Side-chain swaps in a nanobody against a metal ABC transporter ATPase

The binder covers a surface of β-strands and a neighbouring helix on a Burkholderiaceae metal ABC transporter ATPase. The strands offer backbone groups for hydrogen bonding, while hydrophobic side chains and a glutamate lie where strand meets helix.

The target sequence, possibly a single domain of the protein: MGVGMQIAYLGFAGSAALEAEAGAQLVRLDRFRALISGCHLAIEALHTGNGRRAYDVRLDLITRGNELRPVQRCVGEDAKEAMCRAFTEAERALLALQNGQGKGTAATSPALEPGPHAHH

The starting binder, a 119-residue nanobody (VHH): EVQLVESGGGLVQAGGSLRLSCAASGFTFSSYAMYWYRQAPGKQRVVVASINKGGKTAYSNSVKGRFTISRDNAKNTVYLQMNSLKPEDTAVYYCARVGSIGGPGSSHWGQGTQVTVSS

Computed backbone of the complex, before any changes:
Amino acid sequence: MGVGMQIAYLGFAGSAALEAEAGAQLVRLDRFRALISGCHLAIEALHTGNGRRAYDVRLDLITRGNELRPVQRCVGEDAKEAMCRAFTEAERALLALQNGQGKGTAATSPALEPGPHAHH
Amino acid sequence: EVQLVESGGGLVQAGGSLRLSCAASGFTFSSYAMYWYRQAPGKQRVVVASINKGGKTAYSNSVKGRFTISRDNAKNTVYLQMNSLKPEDTAVYYCARVGSIGGPGSSHWGQGTQVTVSS
């Protein structure tokens, strides 16, 4: 296993179905194992005030440099669907890391770049 | 029942230090990863530090180098040493128990302890 996951359920007990879905979603991150060693998935049950339950899904990536990098939280009444969206956001963040997010891009013309280690 | 009780928060000047403690009871403490979260006013609760069952730590970029998470399994306690505090560290700090895949499902949060850093 290249990428590990820890799961936190807040305000409810979770389920075997949610753990199975989390495991399936984790496969999407395996191709990024050079960047991350694991992730922390938190699923919080929210009270909506009209008896319906919503779920707040938060995902933090654990980089090889031991940094916790948060992914945009996802909220929805379907916990599996919100989880799927969170992992989609994680893939987008990891692709940006592969492309040198925050440090400039390899495709940028180097002769015109101001500053060699700052992007502008 | 599972209980997590944070303590050690307070008011401190920028540049100062605080040590937070989280006393755990009602579960096998050594079997769980432990996390510190914080929630600034009007903001989402975010993870700042983690420590797994084997003692391996991870930190958000905003606190790396300034904060140290540790655990004492004999005392069922997790700590957050916070050095070089900045006004942006002002938040309620929560400890959390995190279960492994296939283990007890629910995570638990403490009530939180307020940290206020004045400029």

All structures and binding effects here are computed, and none is measured experimentally. Numbering runs sequentially along each chain and follows no antibody scheme. Each candidate is made from, and compared with, the best design so far, called the incumbent. Swaps always alter the binder, whose binding loops are CDR1, CDR2 and CDR3.

1. Y59H+V98I+S106G. In CDR2, Tyr59 forms backbone hydrogen bonds with target Asn66 and Leu68. In CDR3, Val98 rests against target Gln6, Ile7 and Ala8, and Ser106 grazes Ala13. The candidate is predicted to boost binding and becomes the incumbent. His59 and Ile98 keep the same partners, and Gly106 has no lasting contact, so the contacts leave the gain unexplained.

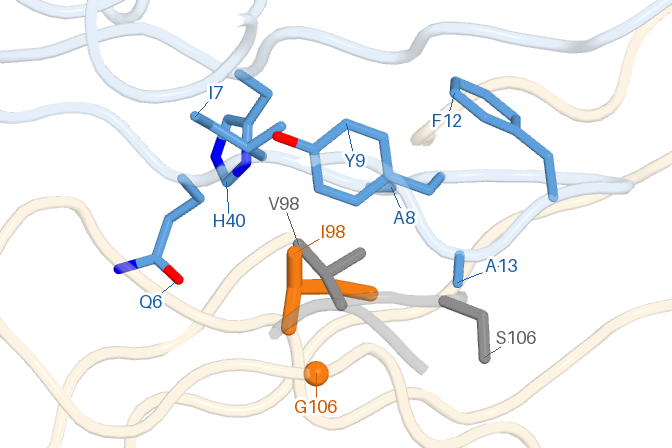
V98I and S106G near target Gln6, Ile7, Ala8 and Ala13, with old side chains gray, new ones orange and target residues blue. In every panel, a dashed line is a polar contact in that particular model; some don't hold up in repeat predictions, and the text doesn't count them.

2. T57Y+I101M. Thr57 in CDR2 brushes target Asn66; Ile101 in CDR3 bonds to the target Met5 backbone and contacts Met5, Ile7 and Ala22. The predicted effect is negative, and the incumbent stays. Tyr57 remains peripheral. Met101 trades target Ala22 for Gly23 and loses the backbone bond, which may loosen the loop.

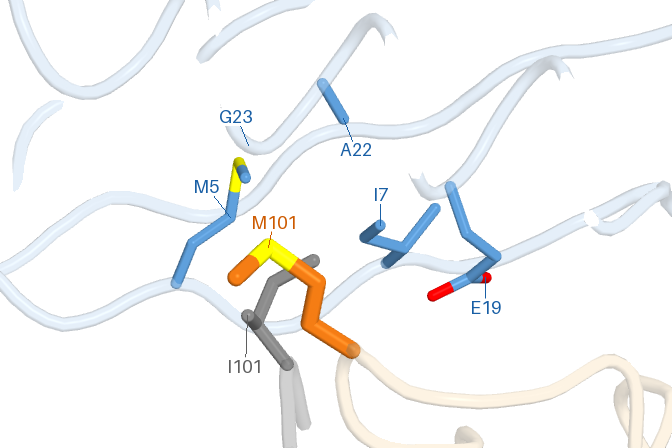
I101M beside target Met5, Ile7, Ala22 and Gly23.

3. I98V+G99K. In CDR3, Ile98 lies against target Gln6, Ile7 and Ala8, while Gly99 pairs with the Ile7 backbone. These swaps are predicted to boost binding, and both are carried forward. Val98 contacts target Gln6, Ile7 and His40. Lys99 keeps the backbone bond, leans on target Ile7 and forms a salt bridge with Glu19 on the helix. That charge pairing plausibly contributes, although neither swap is tested alone.

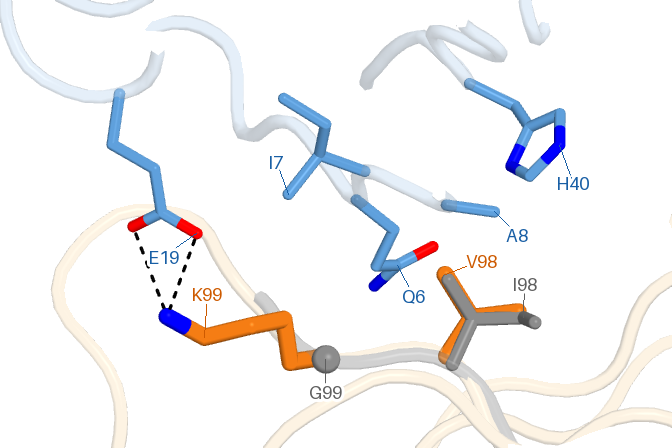
I98V and G99K with target Gln6, Ile7, Glu19 and His40.

4. H59Y+K99I. His59 pairs with the backbone of target Asn66 and Leu68, and Lys99 engages Ile7 and Glu19. The predicted effect is strongly negative, so neither swap is kept. The complex cannot be modelled reliably, leaving the new contacts unknown. Isoleucine cannot form a salt bridge, which is one possible cause.

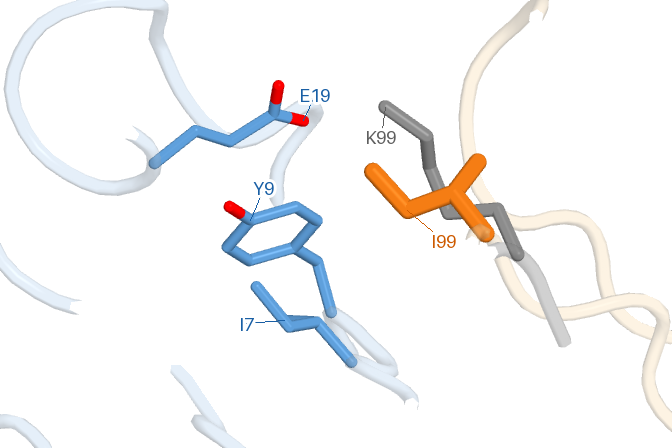
K99I near target Ile7, Tyr9 and Glu19.

5. A33S+Y35Q. In CDR1, Ala33 touches target Gln6, while Tyr35 hydrogen-bonds to Gln6 and lies against it and His40. This pair is predicted to diminish binding greatly and is dropped. Ser33 bonds to target Gln6, and Gln35 to Gln6 and His40. The added hydrogen bonds may not repay the cost of stripping water from polar groups.

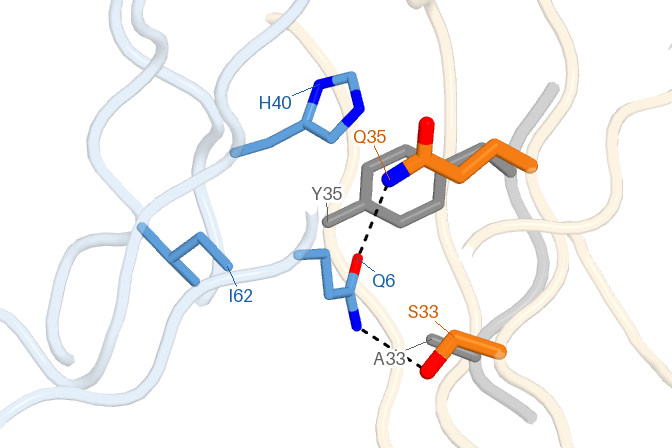
Y35Q and A33S facing target Gln6 and His40.

6. A33N+I101R. Ala33 meets target Gln6, and Ile101 holds Met5 through packing and a backbone bond. Predicted binding is essentially unchanged, and the incumbent stands. Asn33 still meets Gln6. Arg101 retains the Met5 contacts and reaches target Ile7, Ala22 and Gly23, while binder Ser107 gains a bond to the Ile7 backbone. Arginine's long hydrocarbon stem may substitute for isoleucine.

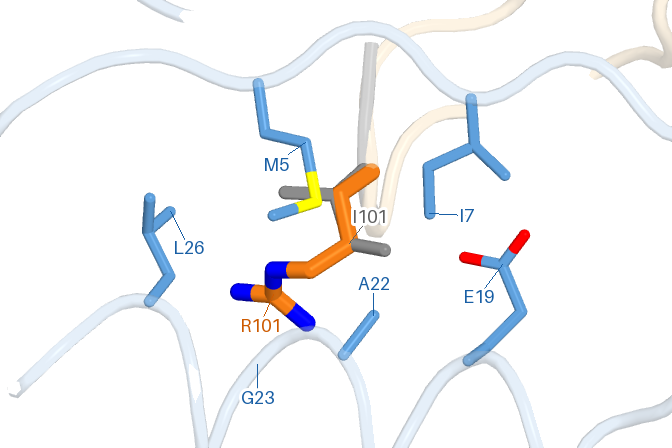
I101R among target Met5, Ile7, Ala22 and Gly23.

7. Y35P+H59R. Tyr35 contacts target Gln6 and His40, and His59 pairs with Asn66 and Leu68. The predicted effect is strongly positive, making this candidate the incumbent. Arg59 preserves the backbone pairing. Pro35 sits against target His40, which now packs and hydrogen-bonds with binder Ser50 in place of binder Tyr37. Binder Lys64 also loses its bond to target Gly65. The rearrangement around His40 may underlie the gain, though Arg59 could share the credit.

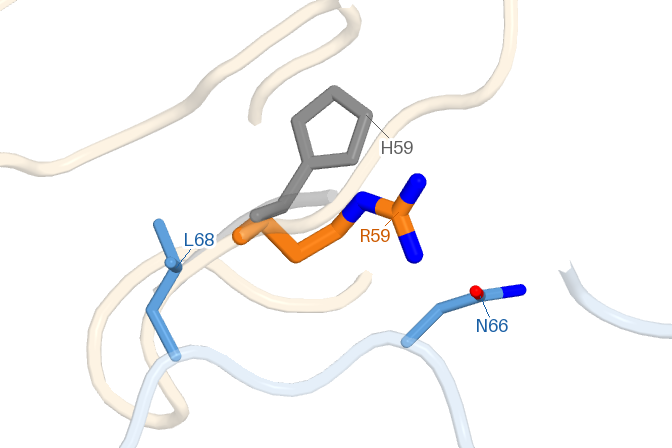
H59R alongside target Asn66 and Leu68.

8. V98I+S107H. In CDR3, Val98 touches target Gln6, while Ser107 meets Ala8 and bonds to the Tyr9 backbone. The swaps are predicted to diminish binding and are discarded. Ile98 adds target Ile7 and Ala8; His107 keeps the bond but shifts its packing to Tyr9. Binder Ala33 loses target Gln6 and binder Ile101 loses target Ala22, suggesting that extra bulk displaces other contacts.

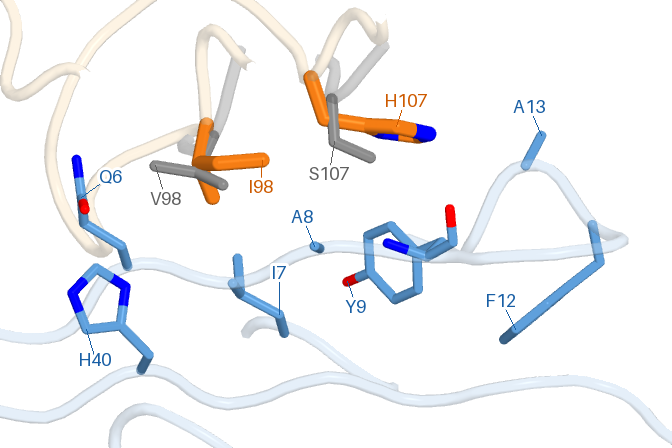
V98I and S107H along target Gln6, Ile7, Ala8 and Tyr9.

9. S100I+I101T. Ser100 in CDR3 hydrogen-bonds to target Gln6, and Ile101 spans Met5, Ile7, Glu19, Ala22 and Gly23. With a negative predicted effect, the candidate is set aside. Ile100 only skims target Met5. Thr101 adds a hydrogen bond to the Met5 backbone but gives up Ile7 and the helix. Either the missing Gln6 bond or the reduced hydrophobic cover could be responsible.

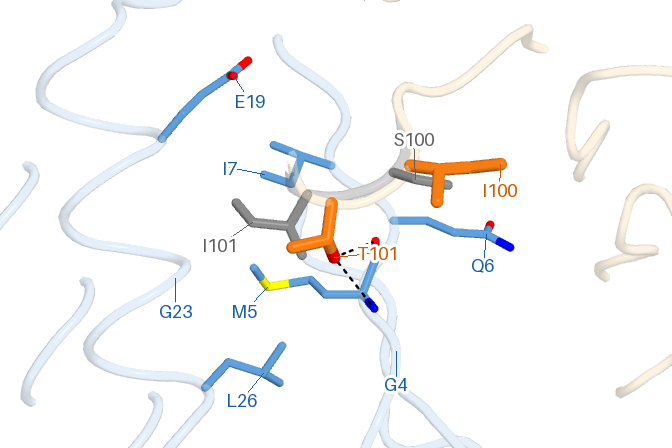
I101T and S100I near target Met5, Gln6, Ile7 and Glu19.

10. S50R+T57E+S100A. Ser50 in CDR2 bonds to target His40, Thr57 grazes Asn66, and Ser100 bonds to Gln6. Together the swaps are predicted to diminish binding, and none is retained. Arg50 lies against target Ile62, Glu57 and Ala100 make only faint contacts, and binder Ala33 leaves target Gln6. Removing the serines' hydrogen bonds is the likely cost.

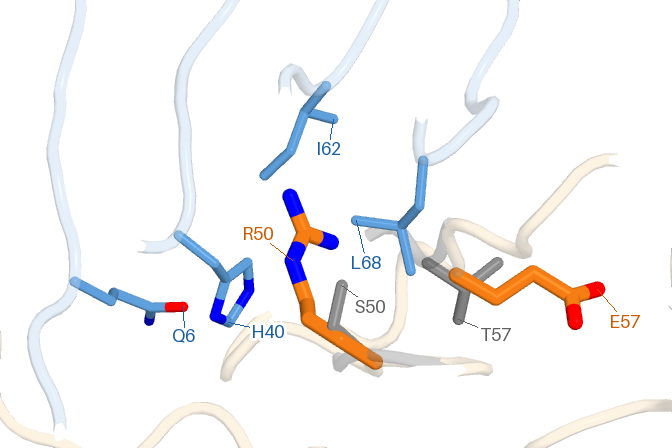
S50R and T57E with target His40, Ile62 and Leu68.

11. R59Y+S100D+I101L. Arg59 pairs with target Asn66 and Leu68, Ser100 bonds to Gln6, and Ile101 bridges Met5, Ile7 and the helix. The predicted effect is about neutral, so the incumbent remains. Each new residue reproduces its predecessor's contacts. Aspartate can still accept a hydrogen bond and leucine offers similar hydrophobic bulk, which probably explains the tolerance.

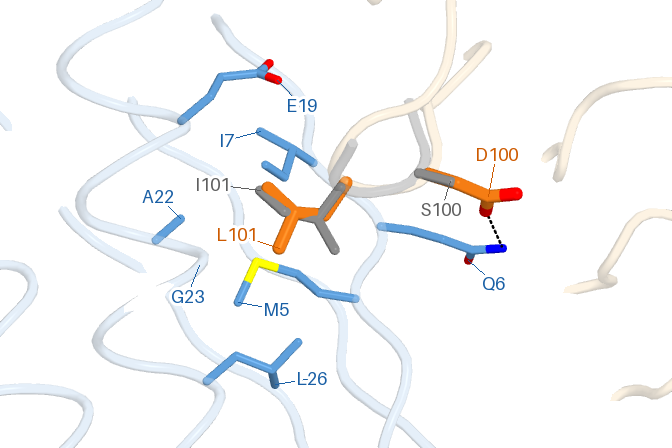
I101L and S100D beside target Met5, Gln6, Ile7 and Ala22.

12. T57N+S100F. Thr57 lies at the fringe of target Asn66, and Ser100 bonds to Gln6. The candidate is predicted to diminish binding sharply and goes no further. Asn57 stays marginal. Phe100 presses against target Gln6 without a hydrogen bond, and binder framework Trp109 loses target Ala8. A large nonpolar ring seems poorly suited to this polar partner.

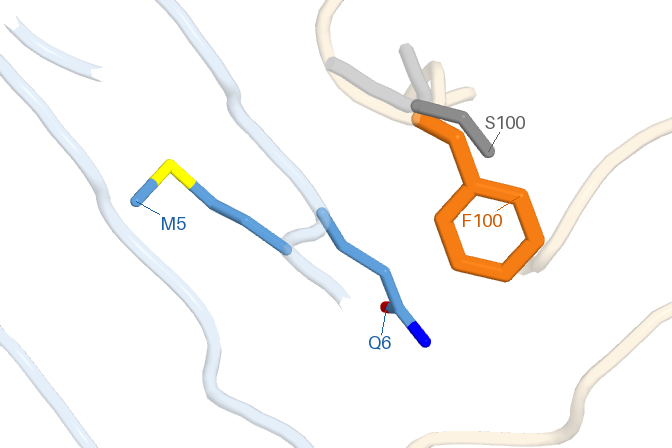
S100F next to target Met5 and Gln6.

13. P35S+R59S. Pro35 rests on target His40, while Arg59 pairs with Asn66 and Leu68. Here the predicted effect is negative, and the incumbent holds. Ser59 keeps the backbone bonds, but Ser35 scarcely reaches His40. Binder Tyr37 replaces binder Ser50 at target His40, and binder Ser100 loses its bond to target Gln6. Small size alone apparently cannot reproduce the arrangement seen with proline.

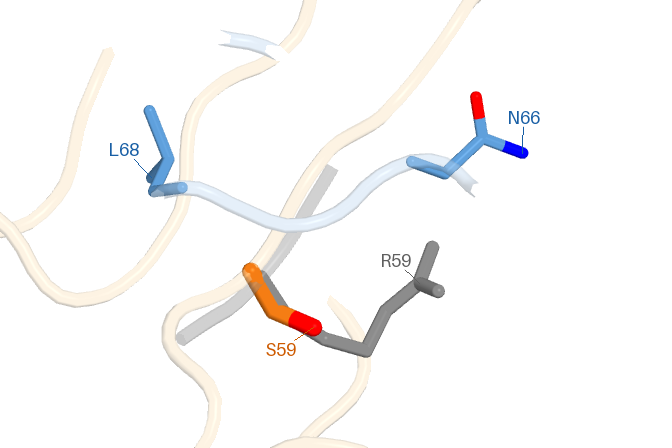
R59S alongside target Asn66 and Leu68.

14. P35N+S50Q+K99L. Pro35 and Ser50 meet target His40, and Lys99 forms the salt bridge to Glu19. A large negative effect is predicted, and the swaps are rejected. Asn35 and Gln50 bond to target Gln6, which loses binder Ala33 and Ser100, while binder Tyr37 returns to His40. Leu99 contacts target Ile7 and Glu19 but carries no charge. Both the lost salt bridge and the rearranged hydrogen bonds may contribute.

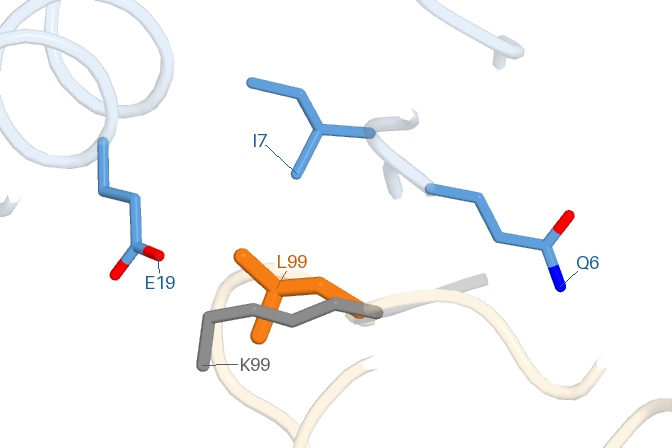
K99L near target Gln6, Ile7 and Glu19.

15. P35Y+V98W. Pro35 touches target His40, and Val98 touches Gln6. These swaps are predicted to diminish binding substantially, leaving the incumbent in place. Tyr35 contacts both target residues and bonds to His40, while Trp98 spreads over Gln6 to Ala8 and His40 to Ala42. Binder Ser50 loses His40, and binder Arg45 shifts from target Leu10 to Arg58. Despite their wider reach, the rings may crowd the interface.

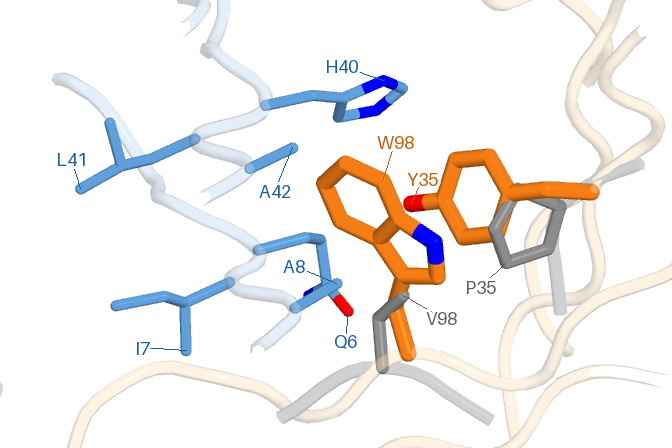
V98W and P35Y over target Gln6, Ala8, His40 and Ala42.

16. A58K+I101L. Ala58 in CDR2 nestles against target Asn66 and Leu68, and Ile101 covers Met5, Ile7 and the helix. The predicted effect is strongly negative, and neither swap advances. Lys58 extends to target Ile62, Leu101 loses Ile7, and binder Pro35 and Ser50 lose their packing against target His40. Since candidate 11 tolerates Leu101, the long, charged lysine is the likelier cause.

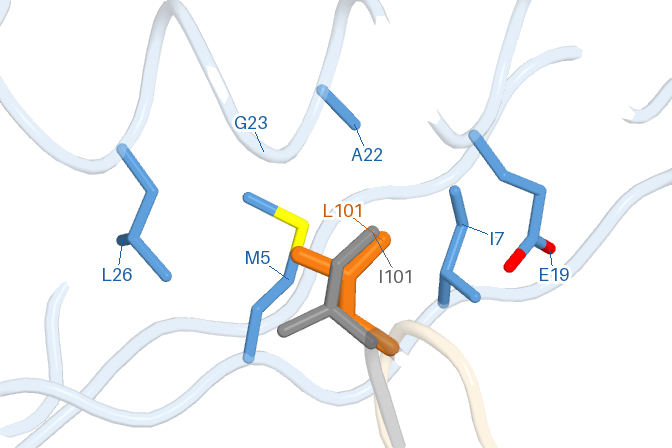
I101L among target Met5, Ile7, Glu19 and Ala22.

17. K99N+S107L. Lys99 engages the target Ile7 backbone and Glu19, while Ser107 touches Ala8 and bonds to the Tyr9 backbone. The pair is predicted to diminish binding greatly and is not adopted. Asn99 keeps only the backbone bond; Leu107 contacts target Ala8 and Tyr9 without hydrogen bonding. Losing these polar side-chain interactions probably explains the decline.

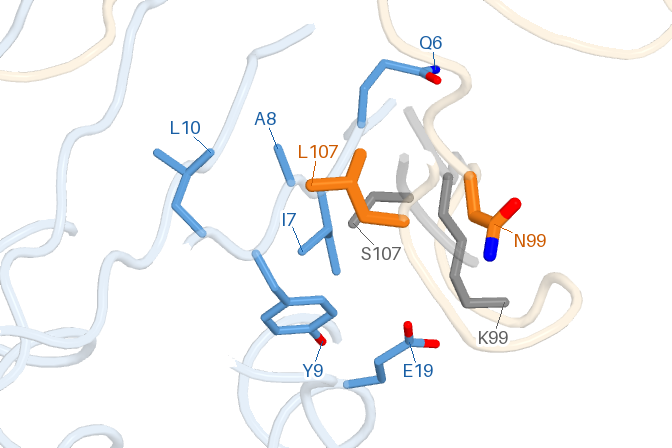
K99N and S107L with target Ile7, Ala8, Tyr9 and Glu19.

The best design overall is candidate 7, which carries Y35P+Y59R+G99K+S106G relative to the start. It is predicted to bind far better than the starting nanobody, and its interface is modelled with confidence.

Its sequence: EVQLVESGGGLVQAGGSLRLSCAASGFTFSSYAMPWYRQAPGKQRVVVASINKGGKTARSNSVKGRFTISRDNAKNTVYLQMNSLKPEDTAVYYCARVKSIGGPGGSHWGQGTQVTVSS

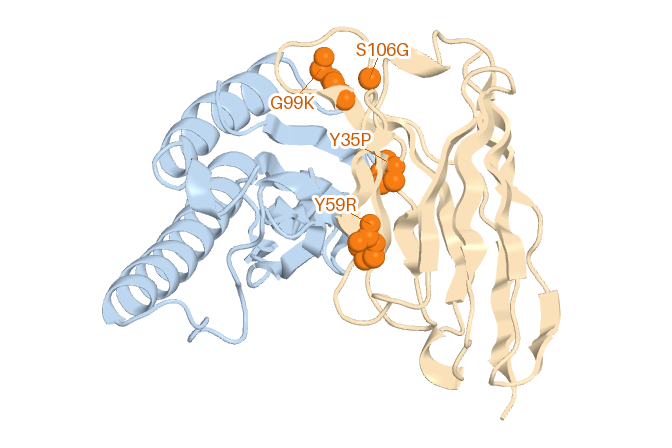
The final complex, with the target pale blue, the binder pale orange and side chains that differ from the start as orange spheres.

Against this target, the predictions favor a CDR3 that follows the strand from target Met5 to Tyr9, held by backbone bonds from binder positions 99 and 101. They favor lysine at 99, opposite target Glu19, and a side chain at 101 with enough hydrocarbon to reach the helix: isoleucine, with leucine or arginine tolerated in some combinations. Small hydrogen-bonding residues suit binder positions 100 (serine or aspartate, for target Gln6) and 107 (serine, for the target Tyr9 backbone), and valine suffices at 98.

Across the strands, the models favor binder Pro35 and Ser50 at target His40, and a compact Ala58 against target Asn66 and Leu68. Binder position 59 bonds through its backbone, which stays paired with several different side chains. Framework residues Gln44 to Val47 and Trp109 complete the binder's footprint. Because the swaps come in groups, these preferences remain inferences. The predictions argue against removing the charge at binder position 99, placing large side chains at 50, 58, 98, 100 or 107, and adding contacts that displace those at target Gln6 and His40.